The target is 3-oxoacyl-ACP reductase from Actinomycetes. The binding site spans several of its loops and neighboring helices, and the binder is a 122-residue nanobody.

Target sequence: MYCLDKKQALVLCGTRGIGLGVARSLAGYGCVVTISGNDRARAKEVAQSLPGSDNRSFACDFRNSASVGDKVADTGPYDIVLLNSPGFDPGTIDELSSLQIQQAMELMLFSIQRTVEATLPAMKKNRWGRFIGITSSSLSTPVNGLAGSTIARSAVQSYLKLLANSVSQFGVTVNHVIPGKVDTDRLRSIDVAAAEESGKSVESIKNRTLEEIPLRRYGTPEDIGELVSFLASEKADYITGAGIRCDGGYMKSI

Starting nanobody: QVQLQESGGGLVQAGGSLRLSCTTSGQIFGFVFKSWFRQAPGEEREFVGAINLEDGELYYADSVKGRFTISRDNAKNTFYLQMNSLKTEDTAVYYCAALFLDLEDDSLKRYWGQGTQVTVSS

This is the structural model for those sequences.
Amino acid sequence: MYCLDKKQALVLCGTRGIGLGVARSLAGYGCVVTISGNDRARAKEVAQSLPGSDNRSFACDFRNSASVGDKVADTGPYDIVLLNSPGFDPGTIDELSSLQIQQAMELMLFSIQRTVEATLPAMKKNRWGRFIGITSSSLSTPVNGLAGSTIARSAVQSYLKLLANSVSQFGVTVNHVIPGKVDTDRLRSIDVAAAEESGKSVESIKNRTLEEIPLRRYGTPEDIGELVSFLASEKADYITGAGIRCDGGYMKSI
Amino acid sequence: QVQLQESGGGLVQAGGSLRLSCTTSGQIFGFVFKSWFRQAPGEEREFVGAINLEDGELYYADSVKGRFTISRDNAKNTFYLQMNSLKTEDTAVYYCAALFLDLEDDSLKRYWGQGTQVTVSS
Repeated sequence: MYCLDKKQALVLCGTRGIGLGVARSLAGYGCVVTISGNDRARAKEVAQSLPGSDNRSFACDFRNSASVGDKVADTGPYDIVLLNSPGFDPGTIDELSSLQIQQAMELMLFSIQRTVEATLPAMKKNRWGRFIGITSSSLSTPVNGLAGSTIARSAVQSYLKLLANSVSQFGVTVNHVIPGKVDTDRLRSIDVAAAEESGKSVESIKNRTLEEIPLRRYGTPEDIGELVSFLASEKADYITGAGIRCDGGYMKSI
Repeated sequence: QVQLQESGGGLVQAGGSLRLSCTTSGQIFGFVFKSWFRQAPGEEREFVGAINLEDGELYYADSVKGRFTISRDNAKNTFYLQMNSLKTEDTAVYYCAALFLDLEDDSLKRYWGQGTQVTVSS
């Protein structure tokens, strides 16, 4: 029992994948959840499907971080904010132009900063709040083919740590969750593509990946949602500035 | 607008070598796989080899393993097929392809080049 009843929660990019799992978990614990997404109709449909009443939605374009900040300001205030972002196109560091770095930073870092800028004043006034980021195992072991998102998420990690240092005196905690391999439509599409390009079954591709995961399964969006709900609760008051793995043991570093 | 252009085909004697090139223009970012296919006269297009662009893993059809090698030069937006120990059975039009993942709906879209002829004489 996390005592989340009636807390106002914002879930950025909450219409699919990990974000949807987090939204369902927070609503299941009694939060009034606001979902953001890029498609207004889809975001509204998702918000209506969540447990509880009074869940809300808005649409915004994360490629324009000022627009994200404006929508968050217009729909607030919030007690709990999931600092999630859309994915960025795969590519290697030698393919990545300065413009593409700017685009990744706009999409993934600046959108988060604008959201914090819009939400933090109310948390300070109330002397309570929760920021929870979603990052990636690529922070400790960069993935060569995900150069843009790896750079942006490294900046997010530093931003969240510095934010935690500055706002803890106001009873606001700032953490991020580090997922492993999570069973989402994106992961399934990549597994299907690998199977087609190798002449192997999807099961064979999955089994190779599962050998790298000590728990021998993909995580679920619900696995991530449960950890986020704990971090959002008053039971996590002493946890801030942390990156917390939820990866089935996938990451090999300590 | 994505465009793929193959080059480097031609006539070669059995046992010889060729290197095919595929240059990508237009959108050059966002691909998850790049691959080679071939089509002999009267036959269906068949897989030759691919690279997973995320992790660099290489895949080859059994008929070409040990003889063909995929590589790339990202500075030139160019993807290569090095074909060694060529056999008359390798005669075909060779096509490069790129597989794009749409991040909005997680769908896959494949783009094709126009093809380049490889002819292996006995």

All structures and binding effects described here are predicted, and none has been measured. Numbering runs sequentially along each chain rather than following an antibody scheme. Mutations are always in the binder, and each design is compared with the reference, the best design so far.

## Design 1

What does Glu54→Ser in CDR2 do? The ranking stays about the same, and the start remains the reference. Serine gives up packing against target Leu146 but keeps the backbone hydrogen bond to Gly145, suggesting that glutamate's side chain adds little.

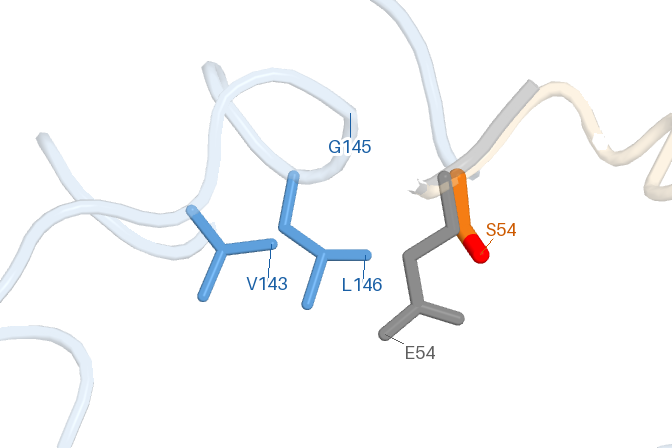
Glu54→Ser, with the old side chain gray, the new one orange, and target Val143, Gly145 and Leu146 blue. Only one of the repeated predictions is pictured each time, with dashes for its possible hydrogen bonds; the description keeps to bonds found in a majority of the models.

## Design 2

How does Glu54→Leu compare? It ranks higher and becomes the reference. Leucine keeps the contacts with target Gly145 and Leu146 while also reaching Pro90 and Ile190. These nonpolar neighbors probably suit a hydrocarbon side chain better than a charged one.

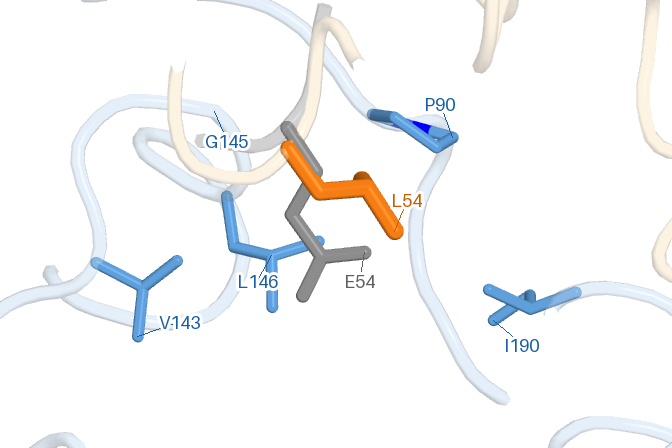
Glu54→Leu beside target Pro90, Gly145, Leu146 and Ile190.

## Design 3

What follows from Leu54→His? Computed binding goes down, so leucine stays. Histidine rests against target Val143 and Leu146 but loses Pro90, Ile190 and the backbone bond to Gly145. Glutamate, serine and leucine all make that bond, so the ring may fit awkwardly.

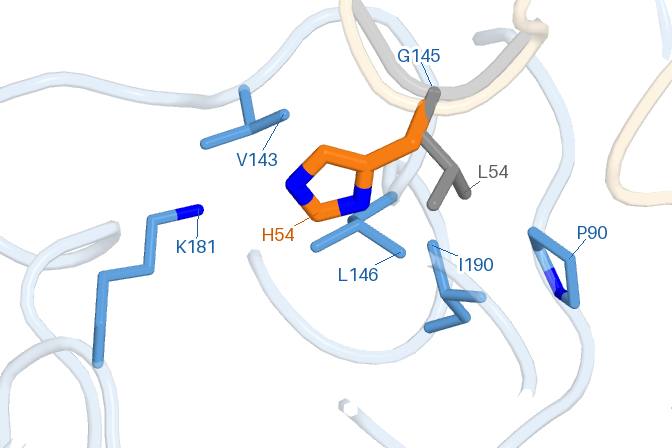
Leu54→His with target Pro90, Val143, Gly145, Leu146 and Ile190.

## Design 4

Where does Ala50→Lys in CDR2 rank? Far lower, and it is dropped. Alanine sits against target Glu197, which might seem to invite a positive charge, yet the variant cannot be placed reliably on the target. Lysine may be too long, though no dependable contacts confirm this.

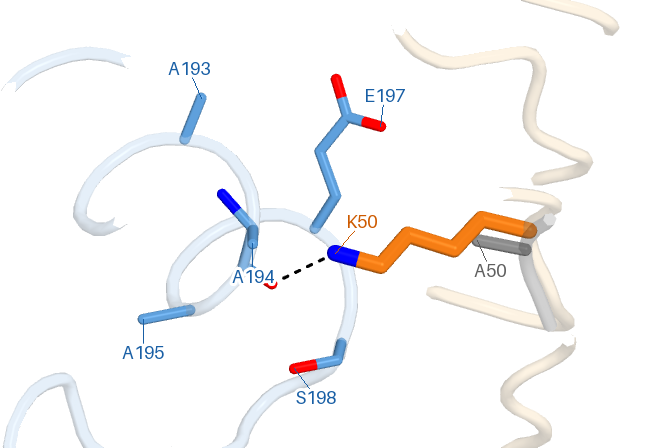
Ala50→Lys near target Ala194, Glu197 and Ser198.

## Design 5

How does Ser35→His + Glu57→Asp fare? The pair scores below the reference and is set aside. In CDR1, histidine keeps serine's hydrogen bond to target Glu197 and adds packing. In CDR2, the shorter aspartate loses glutamate's salt bridge to target Arg208. That is a plausible cost, but neither mutation is tested alone.

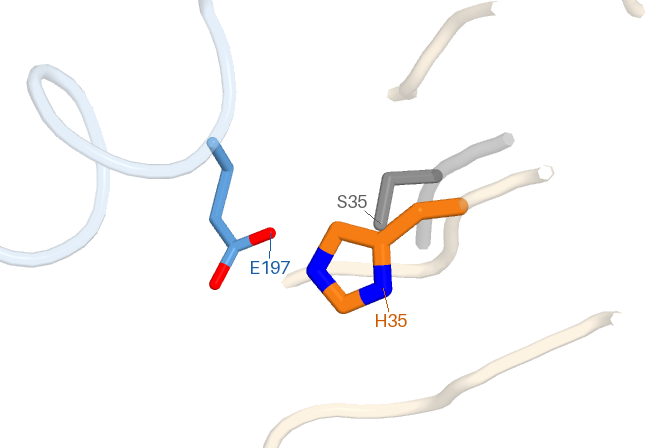
Ser35→His beside target Glu197.

## Design 6

What is the effect of Phe29→Ile in CDR1? It comes out ahead in the prediction and is carried forward. Isoleucine keeps phenylalanine's packing against target Phe88, Asp89, Gly91, Leu96 and Gln100, but not Pro90 or Glu95. Contacts alone do not explain the gain; the smaller side chain may settle more easily against this loop.

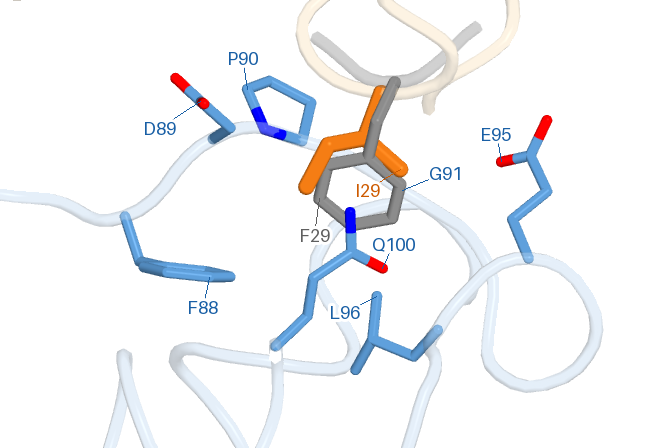
Phe29→Ile among target Phe88, Asp89, Pro90, Leu96 and Gln100.

## Design 7

What happens with Leu103→Ser in CDR3? The design ranks lower, and leucine is retained. Serine forms a hydrogen bond to target Asp89 but loses leucine's packing against Gly87, Phe88 and Arg186, along with the backbone bond to Arg186. A small polar group apparently cannot replace that nonpolar surface.

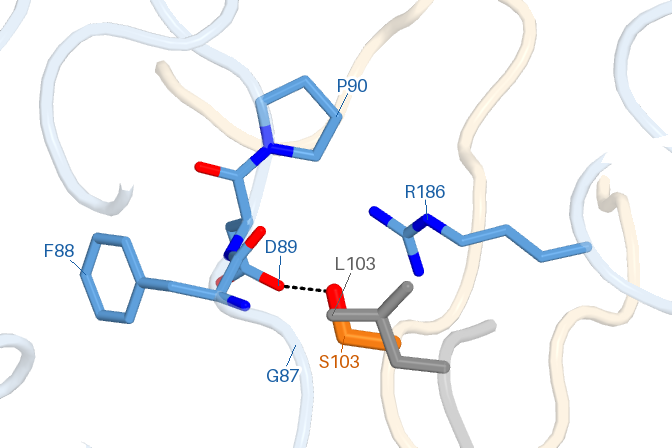
Leu103→Ser with target Gly87, Phe88, Asp89 and Arg186.

## Design 8

How does Gly30→Ile in CDR1 affect the prediction? Computed binding goes down sharply, so glycine stays. Isoleucine touches target Asp89 and Pro90, but glycine's backbone hydrogen bond to Pro90 disappears, and binder Ile29 loses target Phe88, Asp89 and Gly91. Having no side chain probably lets glycine bring the two backbones together.

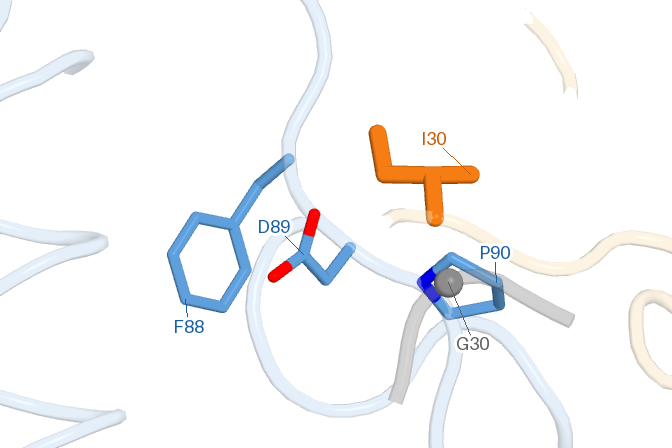
Gly30→Ile next to target Phe88, Asp89 and Pro90.

## Design 9

What about Leu54→Phe + Leu101→Glu? This design scores far below the reference and is discarded. In the reference, both leucines contact target Ile190, and Leu101 in CDR3 also meets target Arg186. The variant has no trustworthy modelled placement. Added bulk or charge near that nonpolar surface could be responsible, but the two cannot be separated.

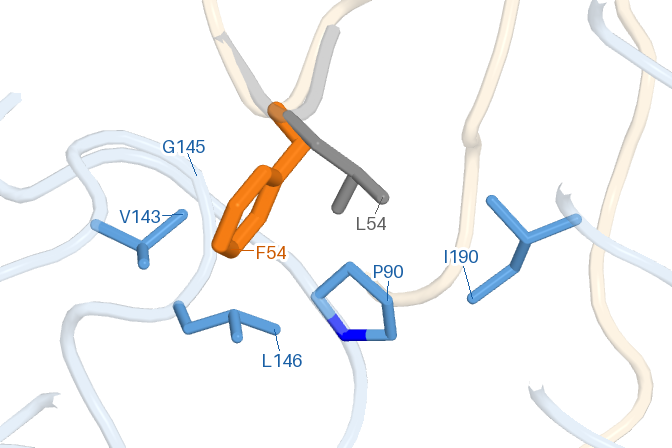
Leu54→Phe, overlaid on the earlier design's pose, with target Pro90, Leu146 and Ile190.

## Design 10

Where does Val32→Leu + Leu53→Ile land? It ranks higher, giving a new reference. In CDR1, valine only grazes target Pro90, whereas the longer leucine reaches Ile190. Position 53 in CDR2 makes only glancing contacts either way. Binder Lys34 gains a salt bridge to target Glu95, while binder Leu54 trades packing against target Pro90 and Ile190 for Gly145. Leucine's reach may help, but the gain belongs to the pair.

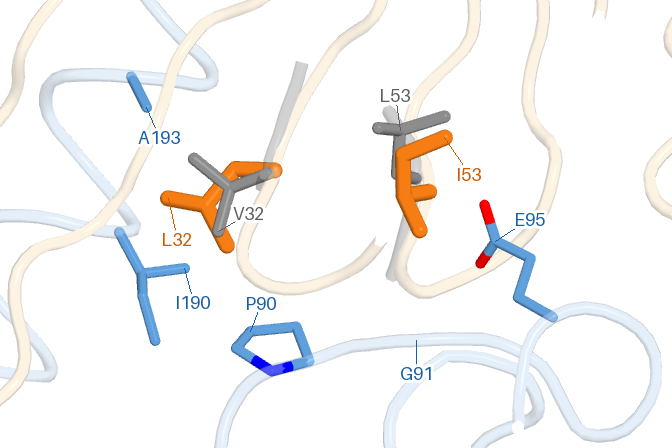
Val32→Leu + Leu53→Ile with target Pro90, Gly91, Glu95 and Ile190.

## Design 11

What does Leu32→Phe do? It is computed to be unfavorable, so leucine remains. The ring keeps the contact with target Ile190 and adds Pro90, so the contacts do not explain the decline. A rigid aromatic group may fit this space less comfortably.

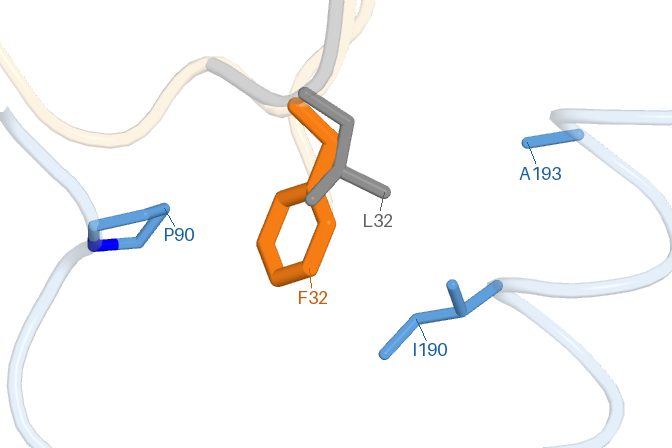
Leu32→Phe near target Pro90, Ile190 and Ala193.

## Design 12

How does Gly30→Leu + Glu104→Lys compare? It comes out far behind in the prediction and is not kept. Leucine loses the backbone bond to target Pro90, and binder Gln27 and Ile29 lose their contacts with target Asp89. In CDR3, lysine loses glutamate's backbone bond to target Arg16. The pattern echoes Gly30→Ile, although either mutation could contribute.

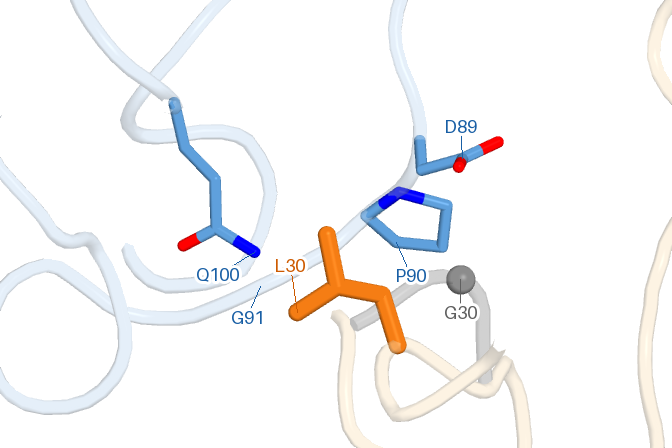
Gly30→Leu beside target Asp89, Pro90, Gly91 and Gln100.

## Design 13

What comes of Ala50→Val + Leu99→Asn? Computed binding goes down, leaving the reference unchanged. Valine meets target Glu197 more fully than alanine does, but asparagine in CDR3 loses leucine's packing against target Ala193. Binder Leu103 and Asp106 also lose hydrogen bonds to target Arg186. A loosened CDR3 is a possible cause, with neither mutation isolated.

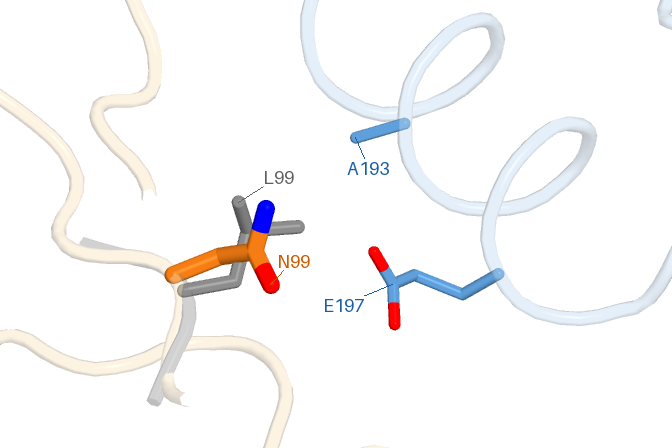
Leu99→Asn with target Ala193 and Glu197.

## Design 14

Where does Leu101→Met + Leu103→Asp rank? Much lower, so both leucines stay. Methionine lies against target Arg186 and Ile190, where Leu101 now only brushes the target. Aspartate loses leucine's packing against target Gly87, Phe88 and Arg186, and sits near the negative Asp89. Lost packing and repulsion may outweigh its new backbone bond to target Arg16, though methionine's share is unknown.

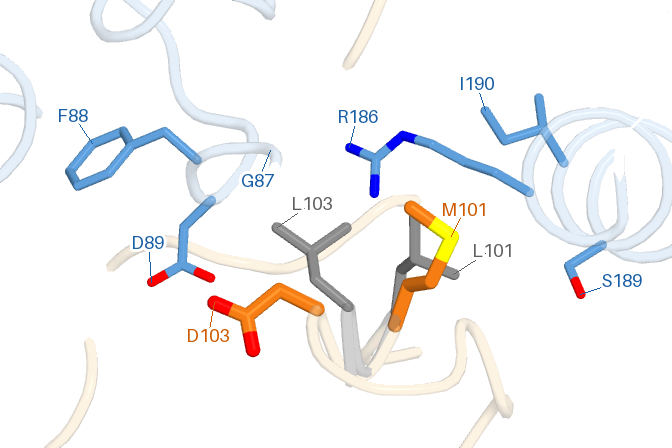
Leu101→Met + Leu103→Asp among target Phe88, Asp89, Arg186 and Ile190.

## Design 15

How does Leu99→Ser + Arg110→Tyr fare? The pair is computed to be strongly unfavorable and is dropped. Serine loses the packing against target Ala193. Tyrosine, also in CDR3, replaces arginine's salt bridge to target Glu197 with packing there and hydrogen bonds to Glu196 and Glu197. Both the nonpolar contact and the charge pairing may matter.

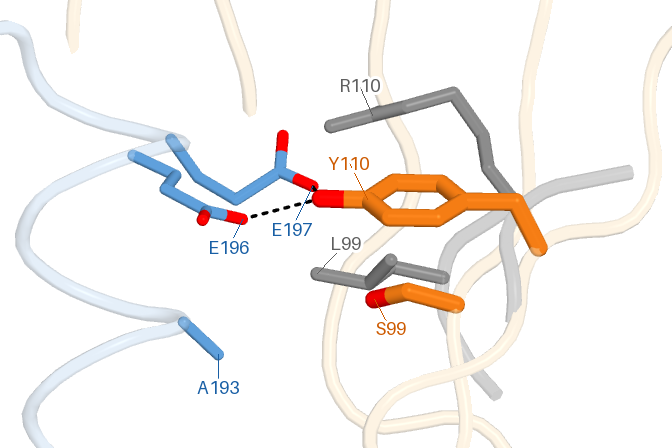
Leu99→Ser + Arg110→Tyr near target Ala193, Glu196 and Glu197.

## Design 16

What is the effect of Phe31→Arg + Leu99→Ile? It scores below the reference and is not adopted. In CDR1, phenylalanine only skims target Pro90, while arginine forms a salt bridge with Glu95; however, binder Arg72 loses its own bridge to that residue. Isoleucine keeps target Ala193 and adds Glu197, but binder Leu103 loses packing against target Arg186. The new contacts may simply displace existing ones.

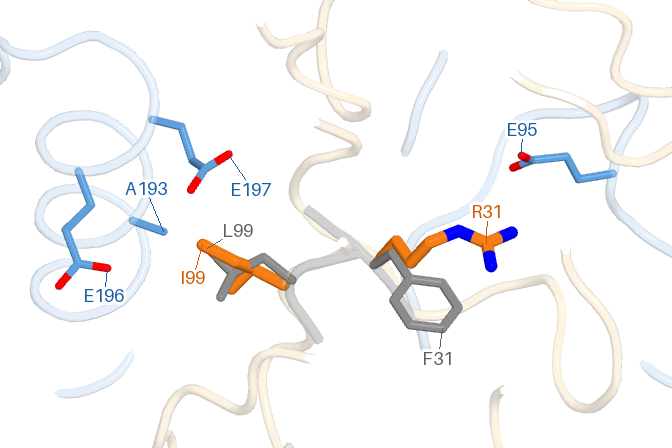
Phe31→Arg + Leu99→Ile with target Glu95, Ala193 and Glu197.

## What the predictions favor

Design 10 is the best overall and ranks far higher than the start. It carries Phe29→Ile + Val32→Leu + Leu53→Ile + Glu54→Leu.

Its sequence: QVQLQESGGGLVQAGGSLRLSCTTSGQIIGFLFKSWFRQAPGEEREFVGAINILDGELYYADSVKGRFTISRDNAKNTFYLQMNSLKTEDTAVYYCAALFLDLEDDSLKRYWGQGTQVTVSS

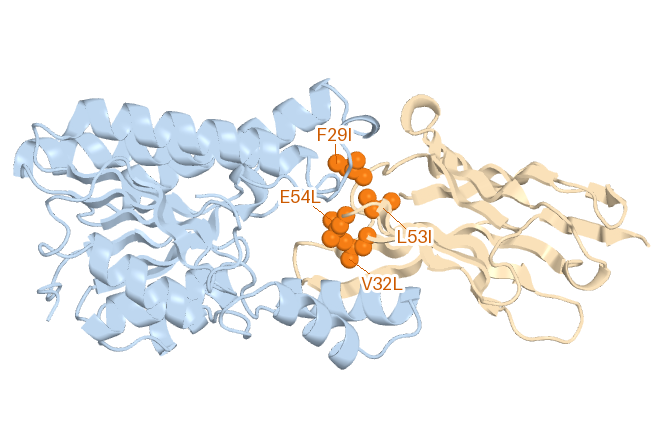
The final complex, with the target pale blue, the binder pale orange, and side chains that differ from the start as orange spheres.

The predictions favor medium-sized aliphatic side chains on the binder: Ile29 against target Phe88 and Leu96, Leu32 against target Ile190, Leu54 against target Leu146, and Leu103 against target Phe88 and Arg186. They also favor glycine at binder position 30, whose backbone bonds to target Pro90.

Around these, binder Glu57, Asp106 and Arg110 pair with target Arg208, Arg16 and Glu197, respectively. Support for keeping Glu57, Arg110 and the nonpolar Leu99 comes only from paired mutations, and Asp106 is untested.

The changes to avoid in the binder, by these predictions, are aromatic rings at 29 and 32, histidine at 54, bulk at 30, lysine at 50, and small polar or acidic residues at 103.